# A nanobody against a BON domain-containing protein from Rubrivirga

The surface this nanobody covers consists of a helix, a neighboring strand and the loop between them. The target is a BON domain-containing protein from an unclassified Rubrivirga, possibly just one domain of it. All structures and binding outcomes here come from models, and none has been measured.

Target: MSVSAQVLGYGLPHAIRALVERHQVARAKTTSDLSLARRLRDSVRASDLAVKGLTVYVHDGAVSLYGTVPGTTDRERVLSIVTTIPGVRRIVDHLRLADA

Starting nanobody: QVQLVESVGGLVQPGDSLRLSCAASGPTGDISLMAWFRQVPGKEREFVSHIFLSGVPKYADSVEGRFTISRDSAKRTVYLQMNTLAPEDTAAYYCAAWSLDVDDGGSLYSLNSWGQGTLVTVSS

The two are predicted to dock like this:
Amino acid sequence: MSVSAQVLGYGLPHAIRALVERHQVARAKTTSDLSLARRLRDSVRASDLAVKGLTVYVHDGAVSLYGTVPGTTDRERVLSIVTTIPGVRRIVDHLRLADA
Amino acid sequence: QVQLVESVGGLVQPGDSLRLSCAASGPTGDISLMAWFRQVPGKEREFVSHIFLSGVPKYADSVEGRFTISRDSAKRTVYLQMNTLAPEDTAAYYCAAWSLDVDDGGSLYSLNSWGQGTLVTVSS
């Protein structure tokens, strides 16, 4: 097993994303993360988004999105809202299409 | 690294119009949307507008109907047409670019680049 395959290759950013998401789900985080998650939830509720089962995880400005949307236009609408929120620096999009 | 170069801003009167531009250079192939934010000194940077590569725009409530975001056909430059300017629009305006990286675990959108900022002053 090569350390460079996990640390330096183009797989490193992917592995880091996955690891951060899983650990964030398992841990309560900073006041900043909770505030960001609250603003995000409020923004989604204020928007007429067609998304089912929206789950949002936040850690250090990284936002992970799970849920089901009817189509790609709806996916873009969710992403559009998330990108407007101050403090969001990365979005990991795990939204699924309802008929896929 | 993508570099973003904003046009020169200006000093204008209430009711005037001004057009800002932001040109992207470097490895621009992964840019998925470009955005404008603004910041009044001492306050947090706030969203103004963005546009996806698909051409779909979004605006903050405070500017909708007055500002228009657009891009050229090569999608390397975005513009912000600012009409009916008011003193409240006085701010440093920043261009930003979001990159998309698609893998088997999902899509990662990253805010990777900011312009240097350009000052727009609307006389009170």

Numbering is sequential along each chain, not by an antibody scheme. The binder's CDR2 faces the target's helix around Ser80, while CDR3 runs along the target from Arg89 to His94. Each step mutates the parent sequence, the best design so far, which stays the same unless a variant improves on it. Mutated residues always belong to the binder.

## The helix edge and the CDR3 backbone

With glutamate in place of Lys58 in CDR2 and tyrosine in place of Gly106 in CDR3, predicted binding is weaker than for the parent sequence. Position 58 reverses charge and loses the target's Thr84, keeping Ser80. Tyr106 rests on the target's Val92 and His94, where glycine only grazed the surface. The mutations' effects cannot be separated.

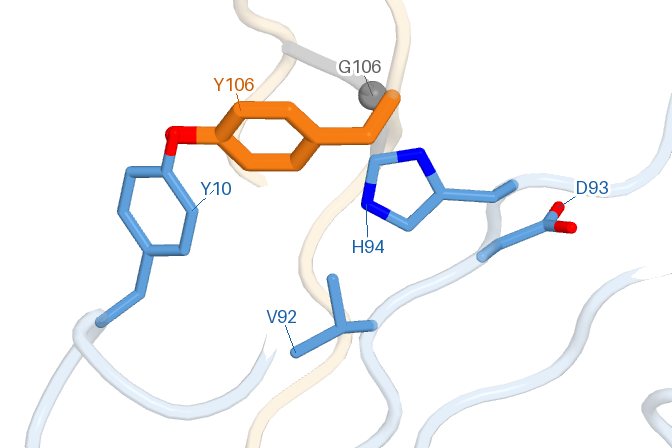
Tyrosine in place of Gly106 near target Val92, Asp93 and His94, with the old side chain gray, the new orange and target residues blue. Each close-up shows one of several predicted models, with close polar atoms joined by dashes; the discussion ignores those that don't recur across predictions.

For tryptophan in place of Leu111 in CDR3, computed binding is much weaker. Leucine lies against the target's Arg89, and their backbones hydrogen-bond. The variant has no reliable docked position, perhaps because the bulky ring disrupts this pairing.

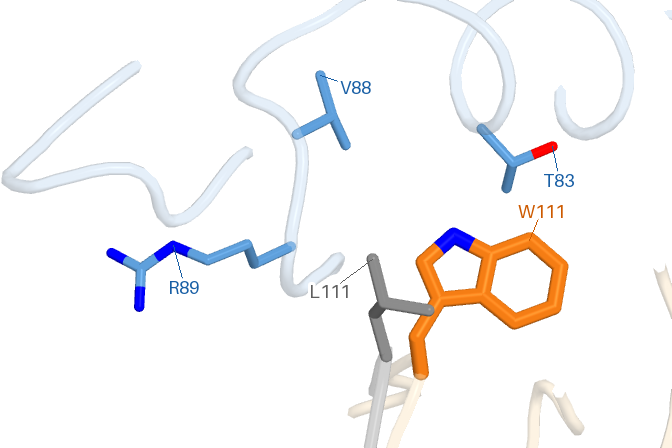
Tryptophan in place of Leu111, by target Thr83, Val88 and Arg89.

Glutamine in place of Gly106, with valine in place of Tyr109, hurts predicted binding. Gln106 contacts the target's Val92 and His94. Val109 still pairs with the target's Ile91 but no longer reaches Leu79 or Asp93, and the binder's Gly105 loses its backbone hydrogen bond to His94. Either mutation could be responsible.

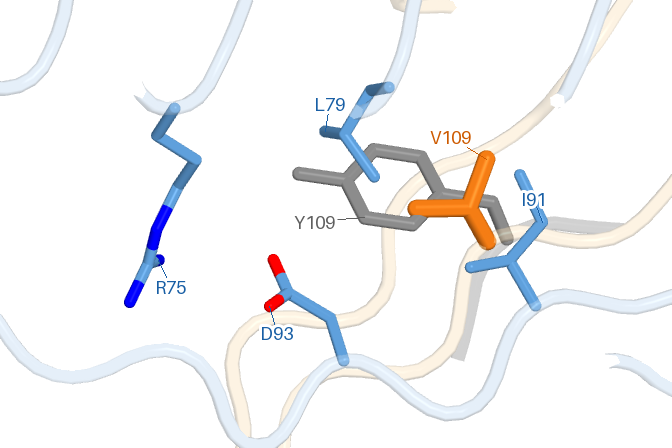
Valine in place of Tyr109, among target Leu79, Ile91 and Asp93.

Alanine in place of Gly105 makes for a worse binder in the model. The bond to the target's His94 disappears, and alanine finds no lasting contact. The loop may need a backbone shape here that comes more easily to glycine.

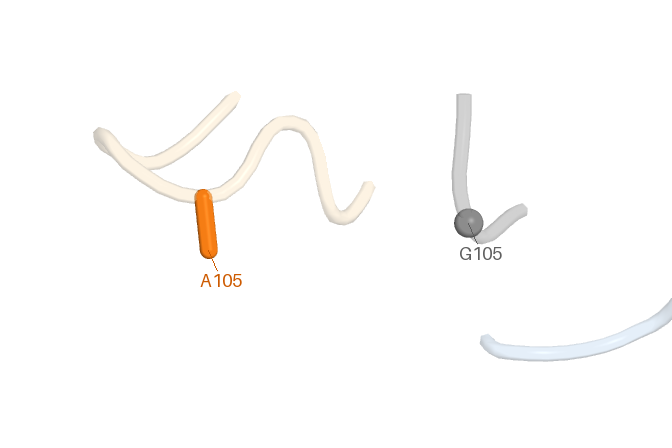
Alanine in place of Gly105, with the old binder overlaid on the new pose and no target residue close enough to draw.

## The helix face and the CDR3 loop

Leucine in place of His50 in CDR2 sharply reduces predicted binding. Histidine hydrogen-bonds to the target's Ser80 and Thr83, and the variant cannot be docked with confidence. Leucine offers those hydroxyls no partner, which probably explains the loss.

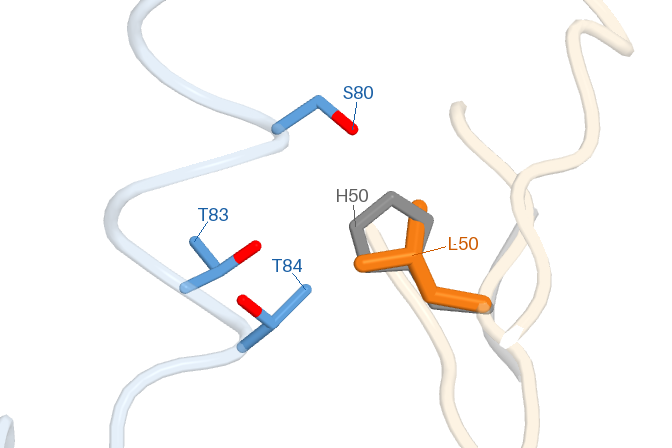
Leucine in place of His50, overlaid on the earlier pose by target Ser80, Thr83 and Thr84.

Computationally, the binder carrying tryptophan in place of Asp103 in CDR3 binds more favorably than the parent sequence, which it replaces. Aspartate has no stable target contact, and tryptophan only brushes the target's His94, so the contacts leave the gain largely unexplained.

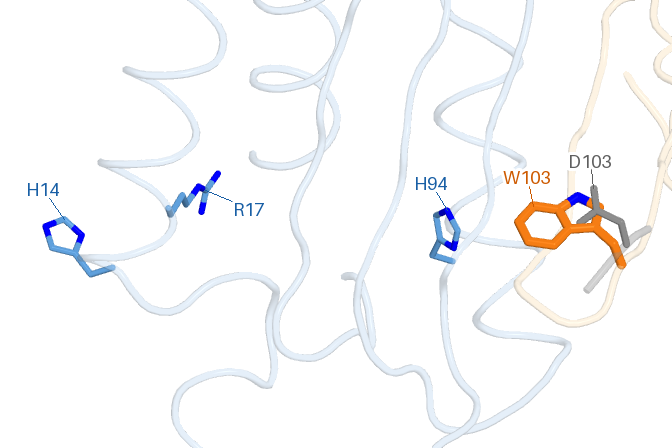
Tryptophan in place of Asp103, near target His14, Arg17 and His94.

With glutamate in place of Trp98 and phenylalanine in place of Ser107, both in CDR3, predicted binding is far weaker. In the parent sequence, Trp98 covers the target's Thr83, Val88, Arg89 and Ile91, while Ser107 pairs backbones with Asp93. No dependable pose remains. Putting a charge on a largely nonpolar patch could be costly, but neither mutation is isolated.

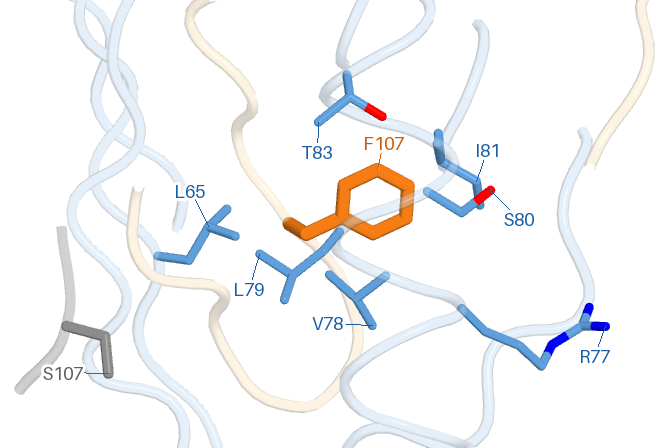
Phenylalanine in place of Ser107, overlaid on the earlier pose near target Leu79, Ser80 and Thr83.

For tryptophan in place of Phe52 in CDR2, computed binding is tighter, and this becomes the parent sequence. Phenylalanine lies against the target's Glu76 and Ser80. Tryptophan packs against Glu76 and Leu79 and hydrogen-bonds to Ser80, so a larger ring with an NH donor seems to suit this partly polar face. Elsewhere, the binder's Phe37 reaches Thr84, while its Ser54 loses a hydrogen bond to Glu76.

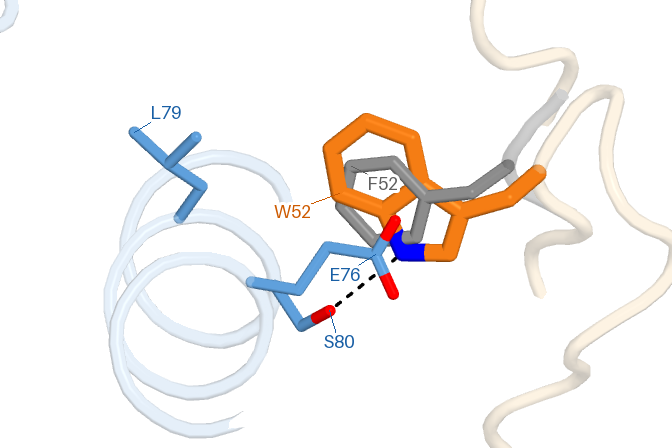
Tryptophan in place of Phe52, against target Glu76, Leu79 and Ser80.

## Along the strand

Leucine in place of Tyr109 neither helps nor hurts predicted binding. Contact with the target's Leu79 goes, but packing and backbone pairing with Ile91 persist, suggesting the ring is dispensable. The bond from the binder's Gly105 to His94 also goes, so its loss alone may not explain the Ala105 result.

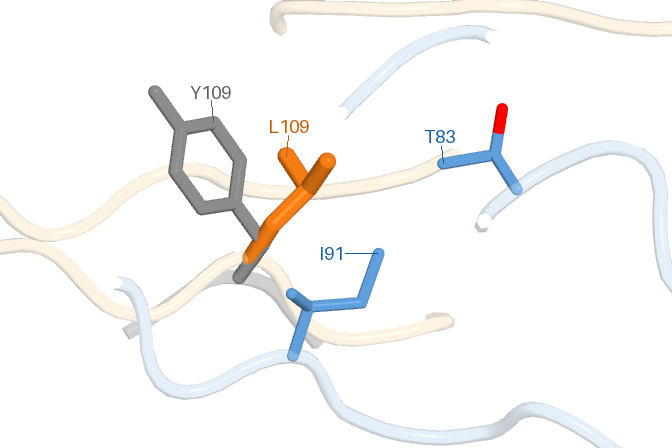
Leucine in place of Tyr109 near target Thr83 and Ile91, with the old binder overlaid on the new pose.

Isoleucine in place of Gly106, with threonine in place of Ser107, makes for an essentially unchanged binder in the model. Ile106 packs against the target's His94, and Thr107 adds packing to the backbone bond with Asp93. These gains may be offset as the binder's Trp103 leaves Val92 and its Gly105 releases His94.

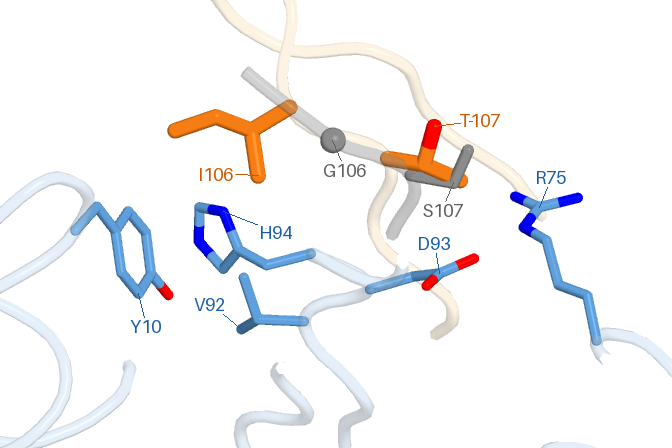
Isoleucine in place of Gly106 and threonine in place of Ser107, by target Val92, Asp93 and His94.

Glutamine in place of Trp98 greatly reduces predicted binding, and no trustworthy pose emerges. This single mutation shows that position 98 matters in itself. A flexible, polar side chain presumably cannot replace the broad ring over the target's Val88 and Ile91.

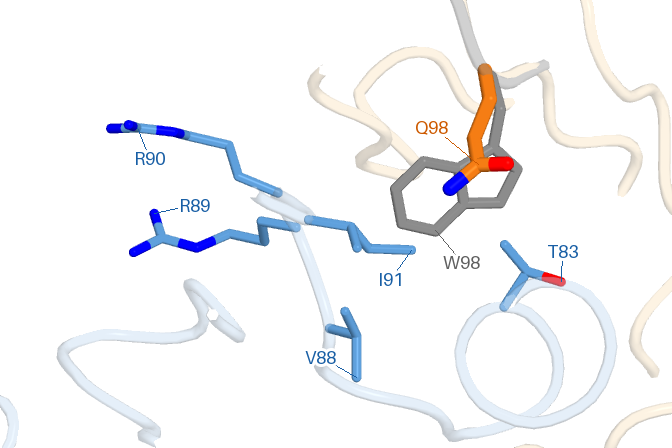
Glutamine in place of Trp98, overlaid on the earlier pose by target Thr83, Val88, Arg89 and Ile91.

Computationally, the binder carrying glycine in place of Leu108 in CDR3 binds comparably to the parent sequence. Leucine only skims the target from Arg90 to Val92, and glycine skims Ile91 and Asp93, so there is probably little packing to lose.

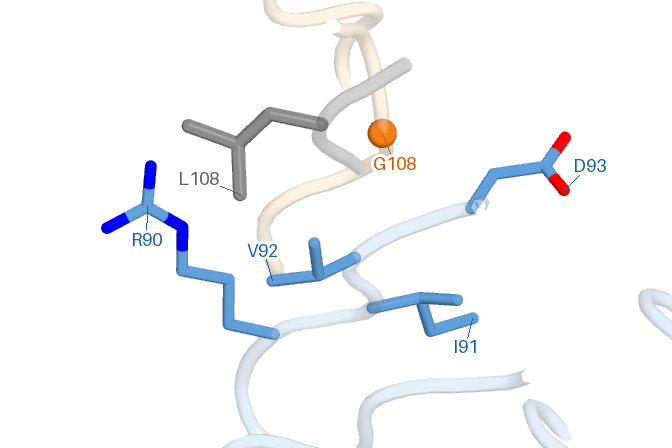
Glycine in place of Leu108, along target Arg90 to Asp93.

## Across helix and strand

With histidine in place of Trp52, predicted binding is much weaker. Histidine keeps no lasting contact with the target's Glu76, Leu79 or Ser80, and the binder's Leu33 and Lys58 lose helix contacts too. Since phenylalanine serves here without a donor, ring size and hydrophobicity likely matter more than hydrogen bonding.

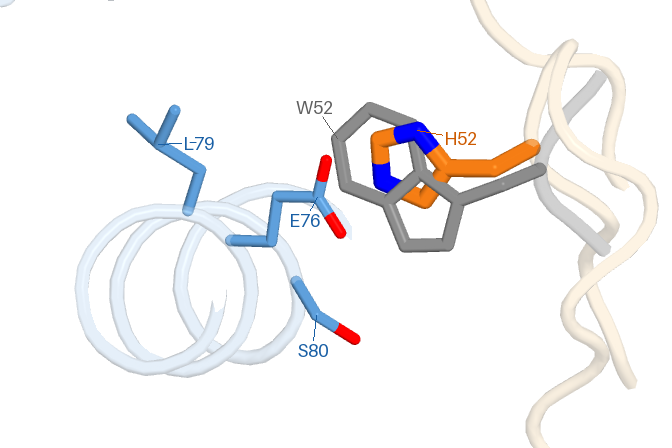
Histidine in place of Trp52, facing target Glu76, Leu79 and Ser80.

For proline in place of Gly106, computed binding is about the same. Proline settles against the target's Val92 and His94, while the binder's Lys58, Trp103 and Gly105 give up contacts, perhaps an even trade.

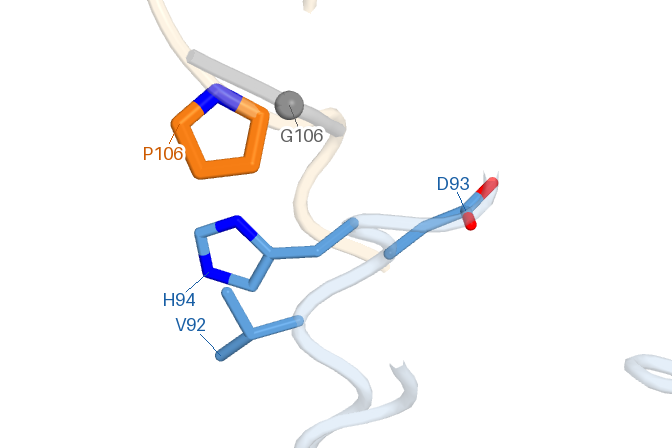
Proline in place of Gly106, beside target Val92, Asp93 and His94.

Valine in place of Trp98 hurts predicted binding. It makes no consistent target contact, and the binder's Leu33 and Phe37 come away from Thr83 and Thr84. Valine is nonpolar but apparently too small to span the patch.

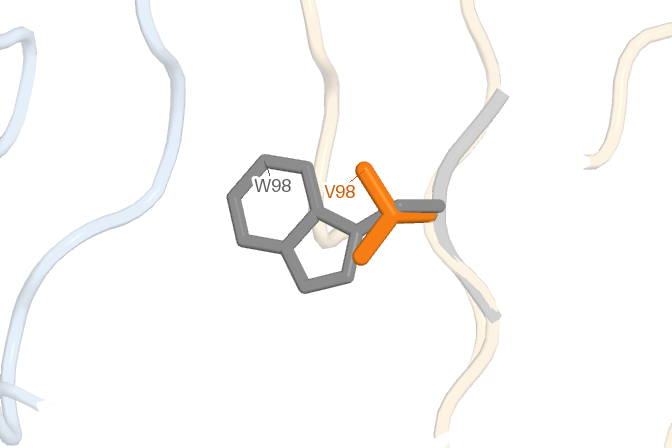
Valine in place of Trp98, with the old binder overlaid on the new pose and no target residue close enough to draw.

Leucine in place of Val56 in CDR2, with isoleucine in place of Gly106, makes for a better predicted binder and a new parent sequence. The longer Leu56 reaches the target's Glu76, which valine does not hold, and the binder's Ser54 regains its hydrogen bond there. Ile106 packs against His94, although the contacts from Trp103 to Val92 and Gly105 to His94 lapse. Neither mutation is tested alone, so the gain belongs to the pair.

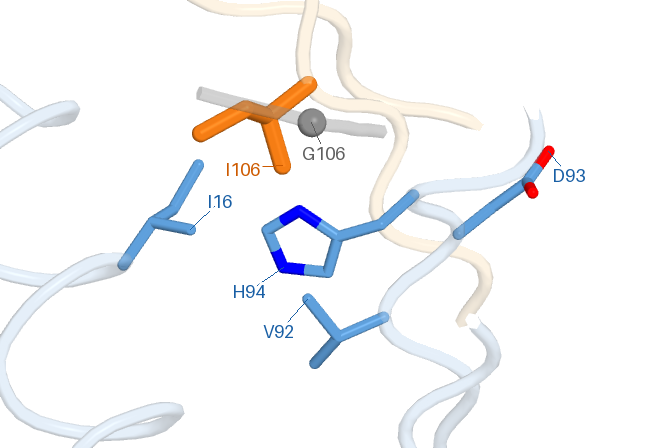
Isoleucine in place of Gly106 near target Val92, Asp93 and His94, with the old binder overlaid on the new pose.

Tyrosine in place of Leu33 in CDR1, with alanine in place of Ser110 in CDR3, reduces predicted binding severely. Tyr33 keeps leucine's packing on the target's Thr83 and adds a hydrogen bond. Position 110 still only grazes Arg89 and Arg90, and the binder's Tyr109 loses Asp93. These small changes do not explain so large a drop or single out either mutation.

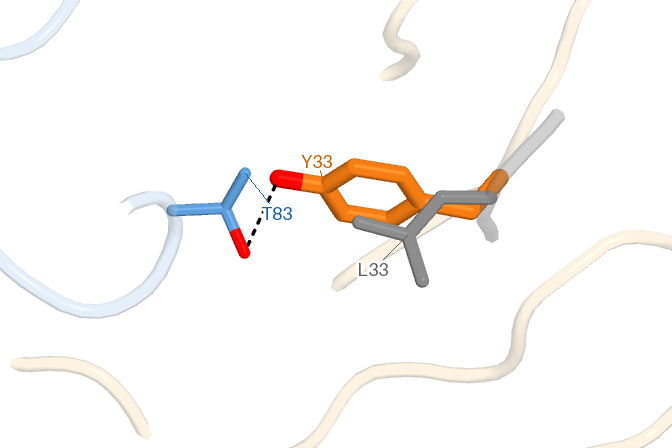
Tyrosine in place of Leu33, beside target Thr83.

## What the target wants from a binder

The best design carries Trp52, Leu56, Trp103 and Ile106. It has a confidently modelled interface and is predicted to bind far better than the starting nanobody.

Final nanobody: QVQLVESVGGLVQPGDSLRLSCAASGPTGDISLMAWFRQVPGKEREFVSHIWLSGLPKYADSVEGRFTISRDSAKRTVYLQMNTLAPEDTAAYYCAAWSLDVWDGISLYSLNSWGQGTLVTVSS

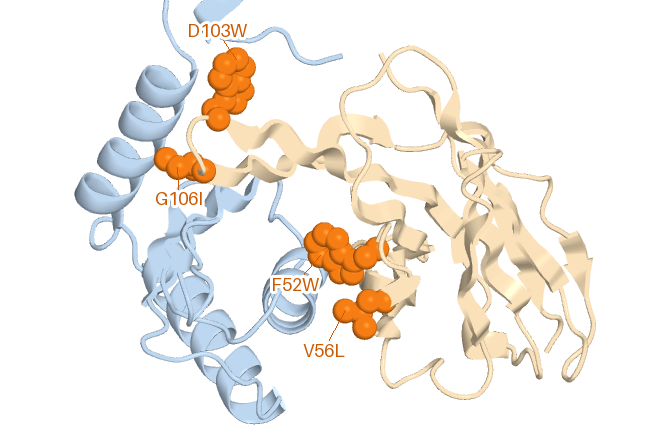
The final complex, with the target pale blue, the binder pale orange and side chains that differ from the start as orange spheres.

On the helix, the predictions favor a hydrogen-bonding histidine at binder position 50 for the target's Ser80 and Thr83, and a large aromatic at 52, preferably tryptophan. They favor tryptophan at 98 over the target's Val88 and Ile91. Binder positions 107, 109 and 111 should keep their backbone bonds to Asp93, Ile91 and Arg89, with leucine at 111 and tyrosine or leucine at 109.

At the margins, they favor Gly105, Trp103 and the pairing of Leu56 with Ile106, while positions 106 and 108 allow some variety. They argue against smaller or more polar residues at 52 and 98, leucine at 50, tryptophan at 111, and Tyr33 combined with Ala110. An added contact does not by itself ensure better predicted binding.